Mutations in a nanobody directed at a helix-turn-helix protein

A tyrosine on the last helix was the only aromatic residue of the target site, among small aliphatic side chains, a few charges and glycine-containing loops. The target was a helix-turn-helix protein from Pseudomonadaceae, possibly one domain of a longer chain, and the binder was a 122-residue nanobody. All structures and binding effects were computed, and none was measured experimentally.

Target: MNISQMLKALTDGGMSQNEIAKAIGVSQPTIHRALKGSPMLYESGKRIEQLYAERVAGPAAQAAAA

Starting nanobody: QVQLQESGGGLVQAGGSLRLSCAAAGRTLNNYAVGWFRQAPGKEREFVGTMAWSVGLAYYADSVKGRFIISRDNAKNTVYLQMNSLKPEDTAVYYCAAVDLRDRSNKYFDYWGQGTQVTVSS

Here is the predicted structure of the unmutated complex.
């Protein structure tokens, strides 16, 4: 599970740490620590994975299906 | 502006492998998502897999997960699709696509290659 890499990609893609924290329902310090490599709760990691997937593929995948 | 050109398509036997390449020109892709879509005759274009360029971590459609691997080479500004255990159902025109993640108003992919044909015979 590459949570810190996903967070790096989200921030490189223009999301602030506060925006990410709000999107997945955690505090900004939690996002900061995870970027530094600290482990996250399983459910928070799953939400980050989903946010990452939506950012790299979601709208385009859904539009292609329609 | 980003220009994308696919190569590497062709005819391959079921169970075989093929690697597609997509060379990008015009700008660096550091803030982009890039990847692959495909379109079989008479069907809508289908998501195959994409990655954020900066970290190279791909997200795949369920139908190709475990069989297809997306990678990229920063020096060559190129994204690859390694297709393994190919099935006749994988027959399609494969398109390379890119989108700027910083321009994220729920847009489709903005840049597309011309496509390369992959045909998998049984």

Residues were numbered sequentially along each chain, without an antibody numbering scheme. In the starting model, the nanobody's CDR2 loop lay against target Y52, its helical neighbours and the first helix, while CDR3 reached target G13, M15 and E19. Each round applied script-chosen nanobody mutations to the incumbent, the best design so far, and was judged against it. Mutations were carried forward only where stated.

Round 1 tested T50I in CDR2, which was predicted to diminish binding sharply. Threonine had hydrogen-bonded to the backbone of target V56, and the variant could not be placed reliably. Isoleucine keeps the branched shape but adds bulk and lacks a hydroxyl, suggesting a need for a small polar group here.

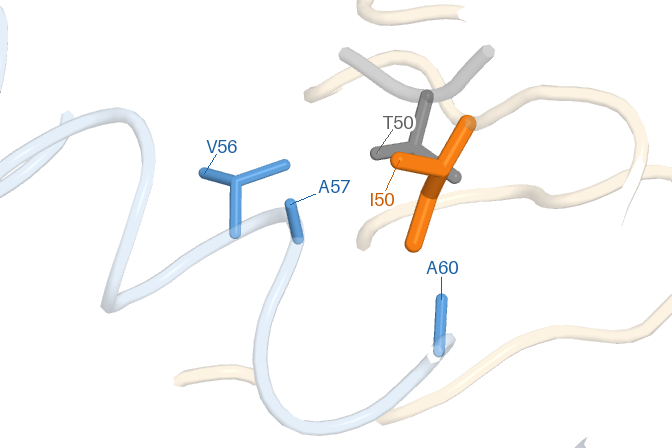
T50I near target V56, A57 and A60, with the old side chain gray, the new one orange and target residues blue. Each close-up shows one of several predicted models, with close polar atoms joined by dashes; only those that persist from model to model count as bonds in the text.

In round 2, R104Q in CDR3 ranked far lower. Arginine had rested against target M15 and formed a salt bridge with target E19, despite the like charge of target R55 nearby. No dependable complex emerged with the shorter, neutral glutamine, so the attraction to E19 probably outweighed that repulsion.

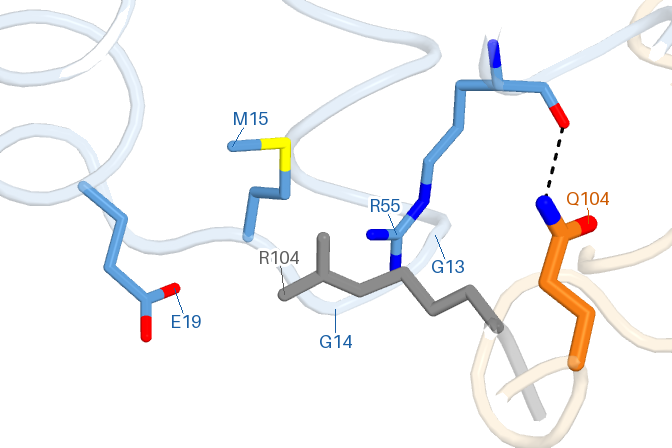
R104Q with target G13, G14, M15, E19 and R55.

Round 3 introduced Y59V in CDR2 and was predicted to boost binding. Tyrosine had lain against target A53 and A57, whereas valine contacted target Y52, A53 and V56. A compact, branched hydrophobe apparently nested better against this face of the helix. Y59V entered the incumbent.

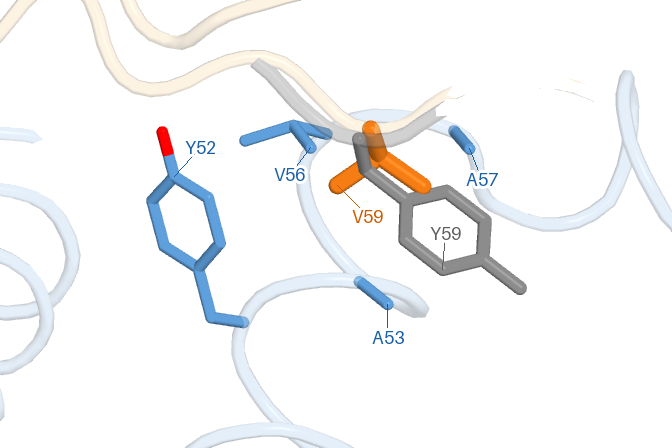
Y59V beside target Y52, A53, V56 and A57.

With A33D in CDR1 and M51A in CDR2, the round 4 variant was much less likely to bind, by the model. Nanobody A33 had pressed against target V56, while M51 only grazed target Y52 and V56. The variant's placement was uncertain. A carboxylate against valine would be costly, but removing methionine could also have disturbed the nanobody's own packing.

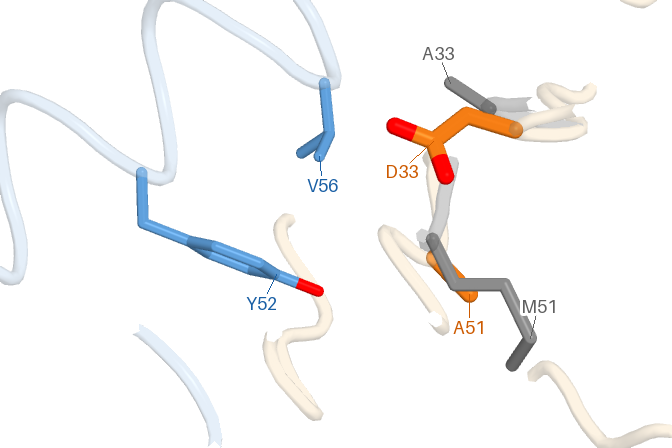
A33D and M51A laid onto the earlier design's pose, near target Y52 and V56.

Round 5 paired N31S in CDR1 with V99R in CDR3 and ranked higher. Position 31 stayed peripheral, with serine brushing target G13 as well as the D12 that asparagine had skirted. Valine had made no lasting target contact, but the longer arginine hydrogen-bonded to the backbone of target R55, and nanobody Y108 gained contact with target P59. These additions may have helped, although neither mutation was tested alone. Both were carried forward.

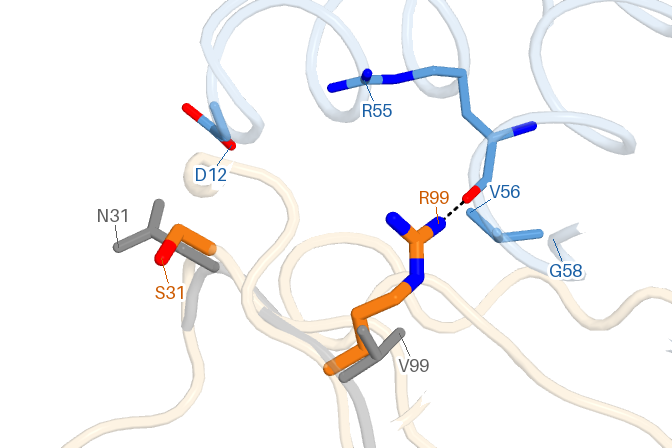
V99R and N31S with target D12, R55, V56 and G58.

T50V in CDR2 and R104L in CDR3, combined in round 6, were predicted to diminish binding greatly. Valine contacted target V56 and A57 but could not make threonine's hydrogen bond. Leucine only skimmed the surface, losing the salt bridge to target E19 and a bond that arginine had by then formed to the target G14 backbone. A new bond from nanobody R99 to the target V56 backbone evidently did not make up for these polar losses.

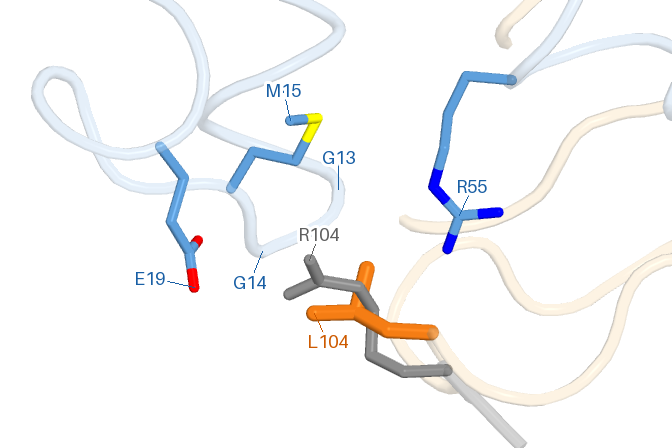
R104L facing target G13, G14, M15, E19 and R55.

Round 7 combined A52P in CDR2 with R102K, Y108E and F109Y in CDR3, and ranked far lower. Nanobody A52 had lain against target Y52 and bonded to it through the main chain, R102 had bonded to the target D12 and G13 backbones, Y108 had met target P59, and F109 had grazed target V56 and A57. No credible arrangement was obtained. Proline has no backbone NH and may have disrupted the bond to Y52, though the cause was not isolated.

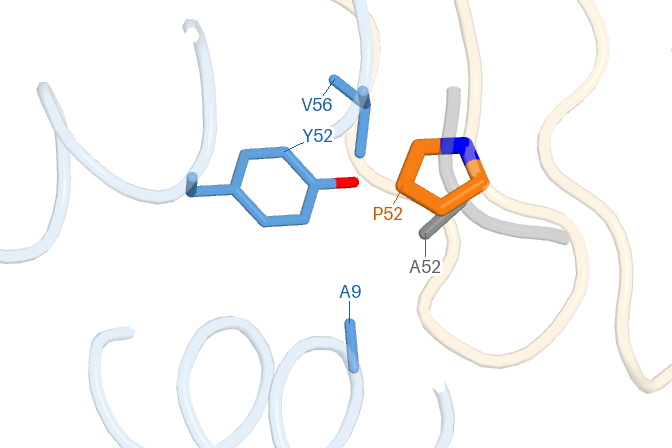
A52P laid onto the earlier design's pose, near target A9, Y52 and V56.

Round 8 made T50R, A52S and V59L in CDR2 and Y108D in CDR3, leaving the nanobody much less likely to bind, by the model. The complex could not be modelled with confidence. All three CDR2 residues had fitted against target Y52, A53 or V56, and each replacement was larger, so crowding was plausible. Aspartate also removed the ring that had covered target P59.

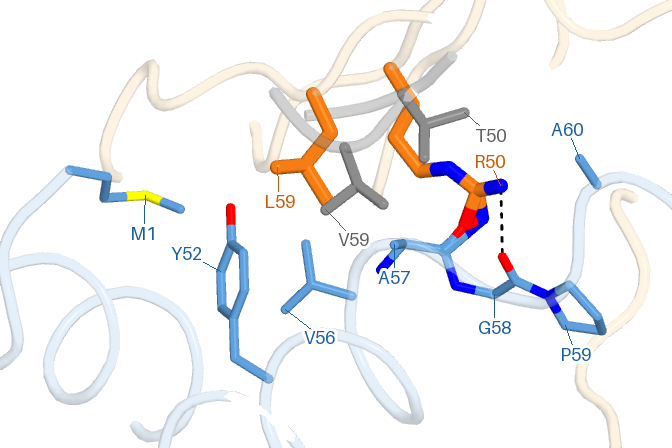
V59L and T50R with target M1, Y52 and V56 through A60.

In round 9, T50Q and A52S in CDR2 with R104Y and F109Q in CDR3 ranked far below the incumbent. Glutamine at 50, polar but perhaps too long, lost the bond to target V56, and serine kept contact with target Y52 without the main-chain bond. Tyrosine leaned on target R55 in place of arginine's links to target G14 and E19. Nanobody Q109 made no persistent contact, and Y108 left target P59. The loss of several polar anchors probably contributed.

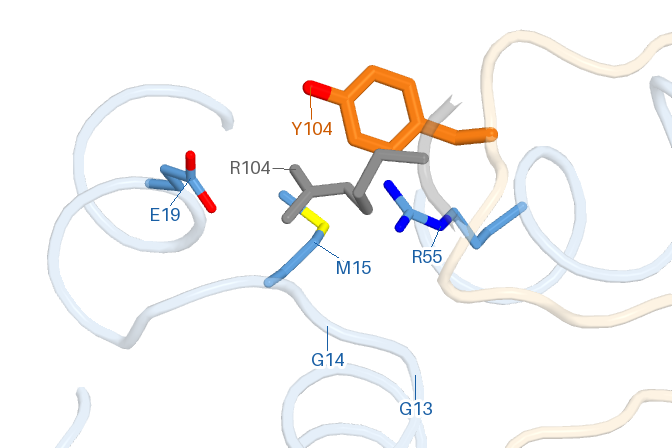
R104Y among target G13, G14, M15, E19 and R55.

The round 10 mutation, L101F in CDR3, was predicted to diminish binding substantially. Phenylalanine retained leucine's contact with target G13 and its main-chain bond to target R55. It also added packing against R55, while nanobody F109 gained contact with target A57. The contacts did not explain the decline, though the rigid ring may have fitted less comfortably.

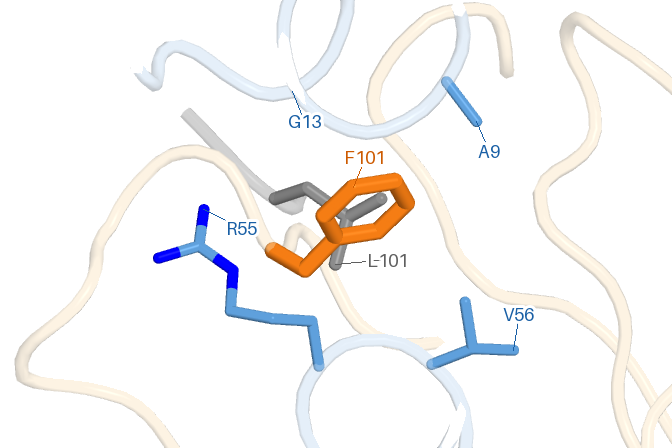
L101F with target A9, G13, R55 and V56.

Round 11 placed R102H and R104T in CDR3 and ranked lower. Histidine kept the bond to the target D12 backbone and still touched target G13, but the backbone-to-backbone bond with G13 disappeared. Threonine lost the links to target G14 and E19. Nanobody L101 gained contact with target R55, which apparently did not offset the missing polar interactions.

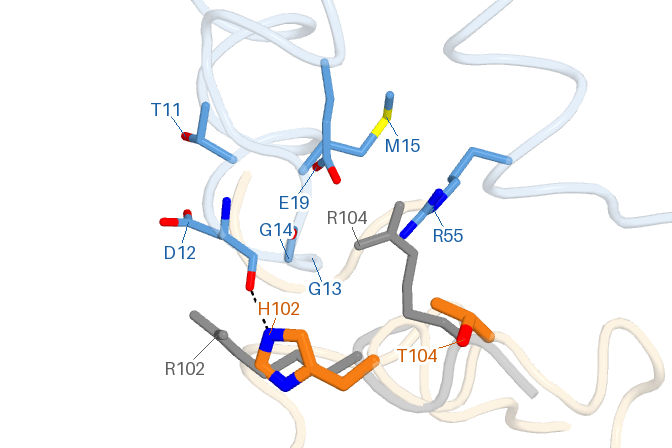
R102H and R104T with target T11 through M15, E19 and R55.

A52R in CDR2 and L101R in CDR3 made the round 12 design far less likely to bind, by the model. The original residues had fitted against target Y52 and G13, respectively, and the variant had no well-defined placement. Long, charged side chains probably suited these close contacts poorly, and arginine at 101 would also have been near the positive target R55.

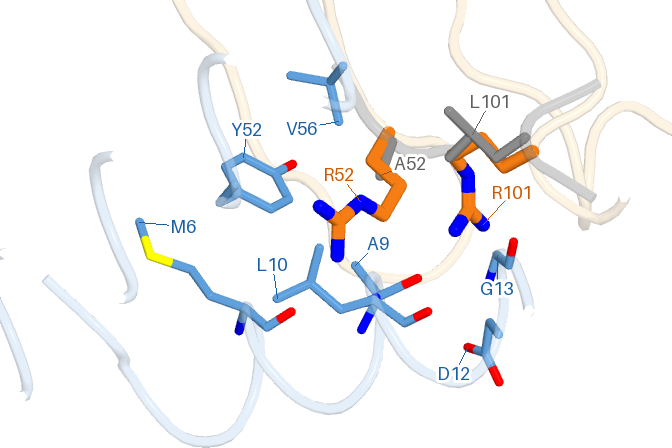
A52R and L101R laid onto the earlier design's pose, near target M6, A9, L10, D12, G13, Y52 and V56.

Round 13 brought together N30L in CDR1, M51Y in CDR2, and L101Q and K107L in CDR3, and was predicted to diminish binding steeply. Nanobody N30 and M51 had made only glancing contacts, whereas L101 had engaged target G13 and R55, and K107 had rested on target P59. No trustworthy complex resulted. Making position 101 polar was one possible cause among the four changes.

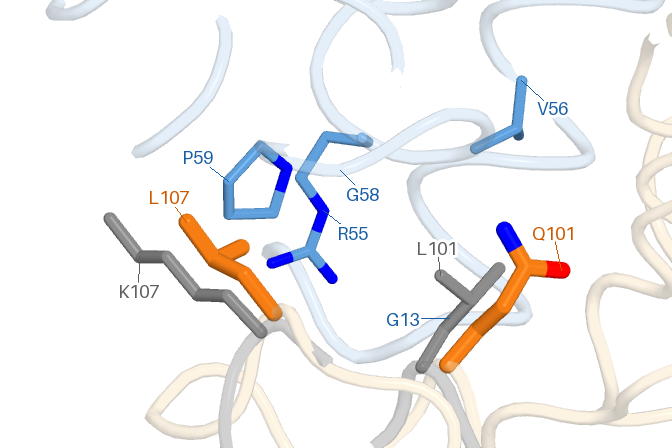
L101Q and K107L laid onto the earlier design's pose, near target G13, R55, V56, G58 and P59.

In round 14, L57K in CDR2 with Y108E in CDR3 ranked much lower. Lysine preserved leucine's contacts with target M6 and Y52, including the main-chain bond, but brought a charge to a hydrophobic patch. Glutamate hardly reached target P59, where the tyrosine ring had lain, and nanobody V55 lost contact with target K8. Either new charge may have been a poor match for its nonpolar partner.

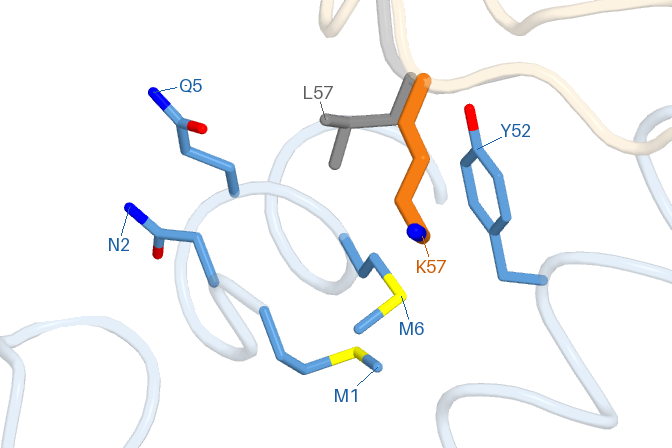
L57K beside target M1, N2, Q5, M6 and Y52.

Round 15 comprised A33R in CDR1, S54D and V59I in CDR2, and R99L in CDR3, and by the model it was far less likely to bind. Its position on the target remained unresolved. Aspartate replaced a serine that had hydrogen-bonded to target D12, probably setting two negative charges together. Arginine and isoleucine added bulk near target V56, and leucine could not reproduce the side-chain bond to the target R55 backbone.

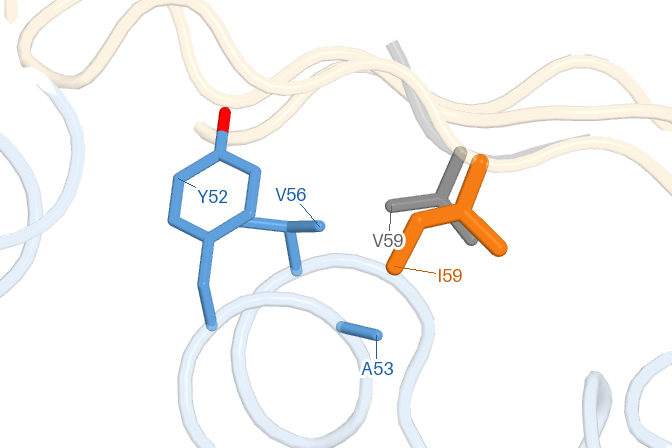
V59I laid onto the earlier design's pose, near target Y52, A53 and V56.

For round 16, R102Y and R104W in CDR3 were predicted to diminish binding markedly. Tyrosine spread over target D12, G13 and G14 and kept the bond to D12, but lost the backbone pairing with G13. Tryptophan covered target M15 and R55 without arginine's links to target G14 and E19. Nanobody L101 and F109 gained contacts, while R99 came near the like charge of target R55. Broader packing seemed a poor substitute for specific polar interactions.

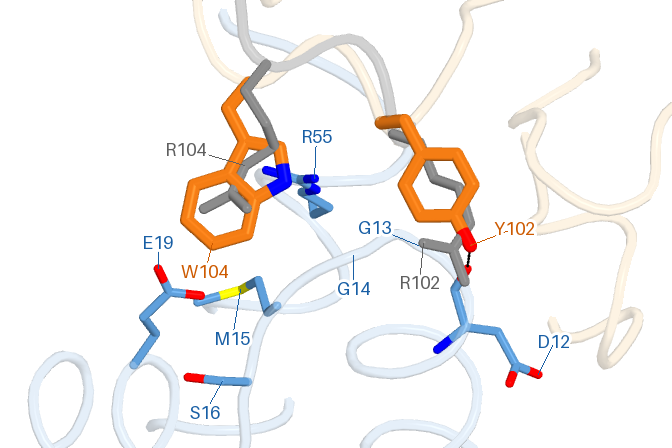
R102Y and R104W with target D12 through S16, E19 and R55.

N106S in CDR3, tested in round 17, ranked about level with the incumbent and was not adopted. Neither asparagine nor serine made sustained contact with the target, consistent with a neutral exchange of small polar residues.

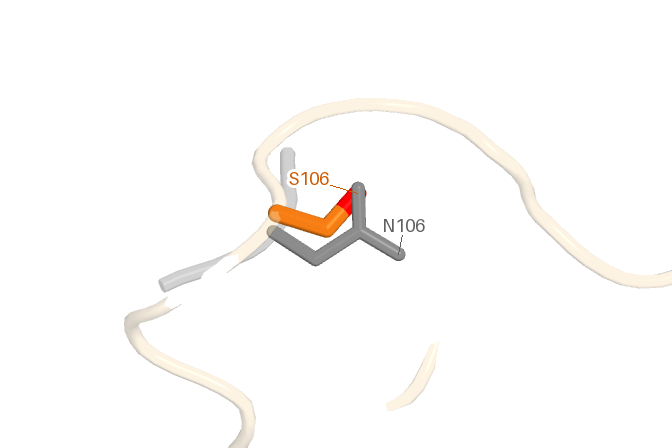
N106S, with no target residue close enough to be drawn.

Round 18 combined A58P in CDR2 with R99K, N106S and K107P in CDR3, and was predicted to boost binding. Positions 58 and 106 stayed clear of the target, and proline at 107 kept lysine's contact with target P59. Lysine at 99 gave up the bond to the target R55 backbone, which was therefore dispensable in this combination. The contacts did not account for the gain; the prolines may have stiffened the loops in a suitable shape. All four mutations entered the incumbent.

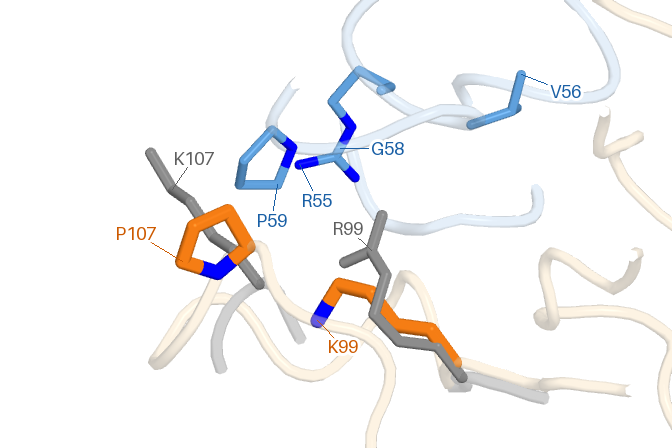
K107P and R99K with target R55, V56, G58 and P59.

In round 19, L57M and V59S in CDR2 ranked far lower. Leucine had contacted target N2 and Y52, valine had contacted target Y52, A53 and V56, and the variant could not be positioned with any certainty. Exchanging two branched hydrophobes for a flexible chain and a small polar group probably loosened the fit around Y52.

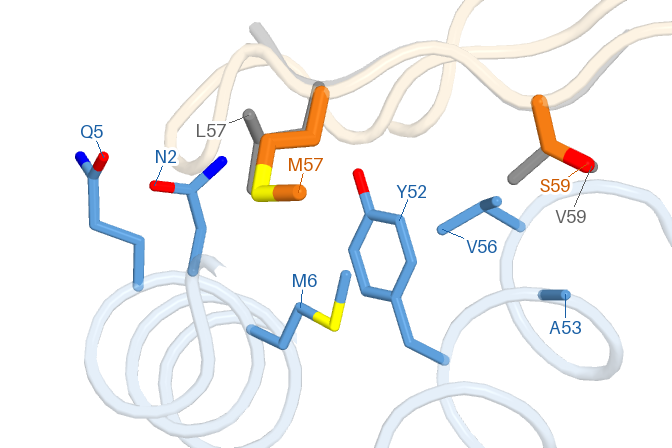
L57M and V59S laid onto the earlier design's pose, near target N2, Q5, M6, Y52, A53 and V56.

The best design overall was that of round 18, which differed from the start by N31S, A58P, Y59V, V99K, N106S and K107P. It ranked far higher than the starting nanobody, and its interface was predicted with confidence.

Final nanobody: QVQLQESGGGLVQAGGSLRLSCAAAGRTLNSYAVGWFRQAPGKEREFVGTMAWSVGLPVYADSVKGRFIISRDNAKNTVYLQMNSLKPEDTAVYYCAAKDLRDRSSPYFDYWGQGTQVTVSS

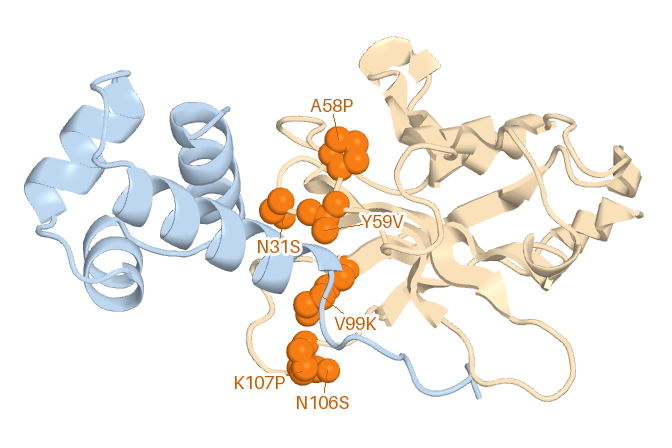
The whole final complex, with the target pale blue, the nanobody pale orange and side chains that differ from the start shown as orange spheres.

The predictions favored compact side chains against target Y52, A53 and V56: alanine at nanobody 33 and 52, leucine at 57, valine at 59, and threonine at 50 for its bond to the V56 backbone. Along the target's first helix and the following loop, they favored nanobody V55 against Q5, K8 and A9, S54 bonded to D12, L101 against G13, and R102 bonded to the D12 and G13 backbones. Position 104 called for arginine to pair with target E19, while nanobody P107 and Y108 covered target P59, and F47 and F109 met target A57. Single mutations supported the choices at 50, 59, 101 and 104; the others rested on combined changes or modelled contacts. The predictions argued against removing the hydroxyl at 50 or the positive charge at 104, enlarging 101 to phenylalanine and, less directly, adding bulk or charge against the hydrophobic helix face, an acid beside target D12 or an acid against target P59.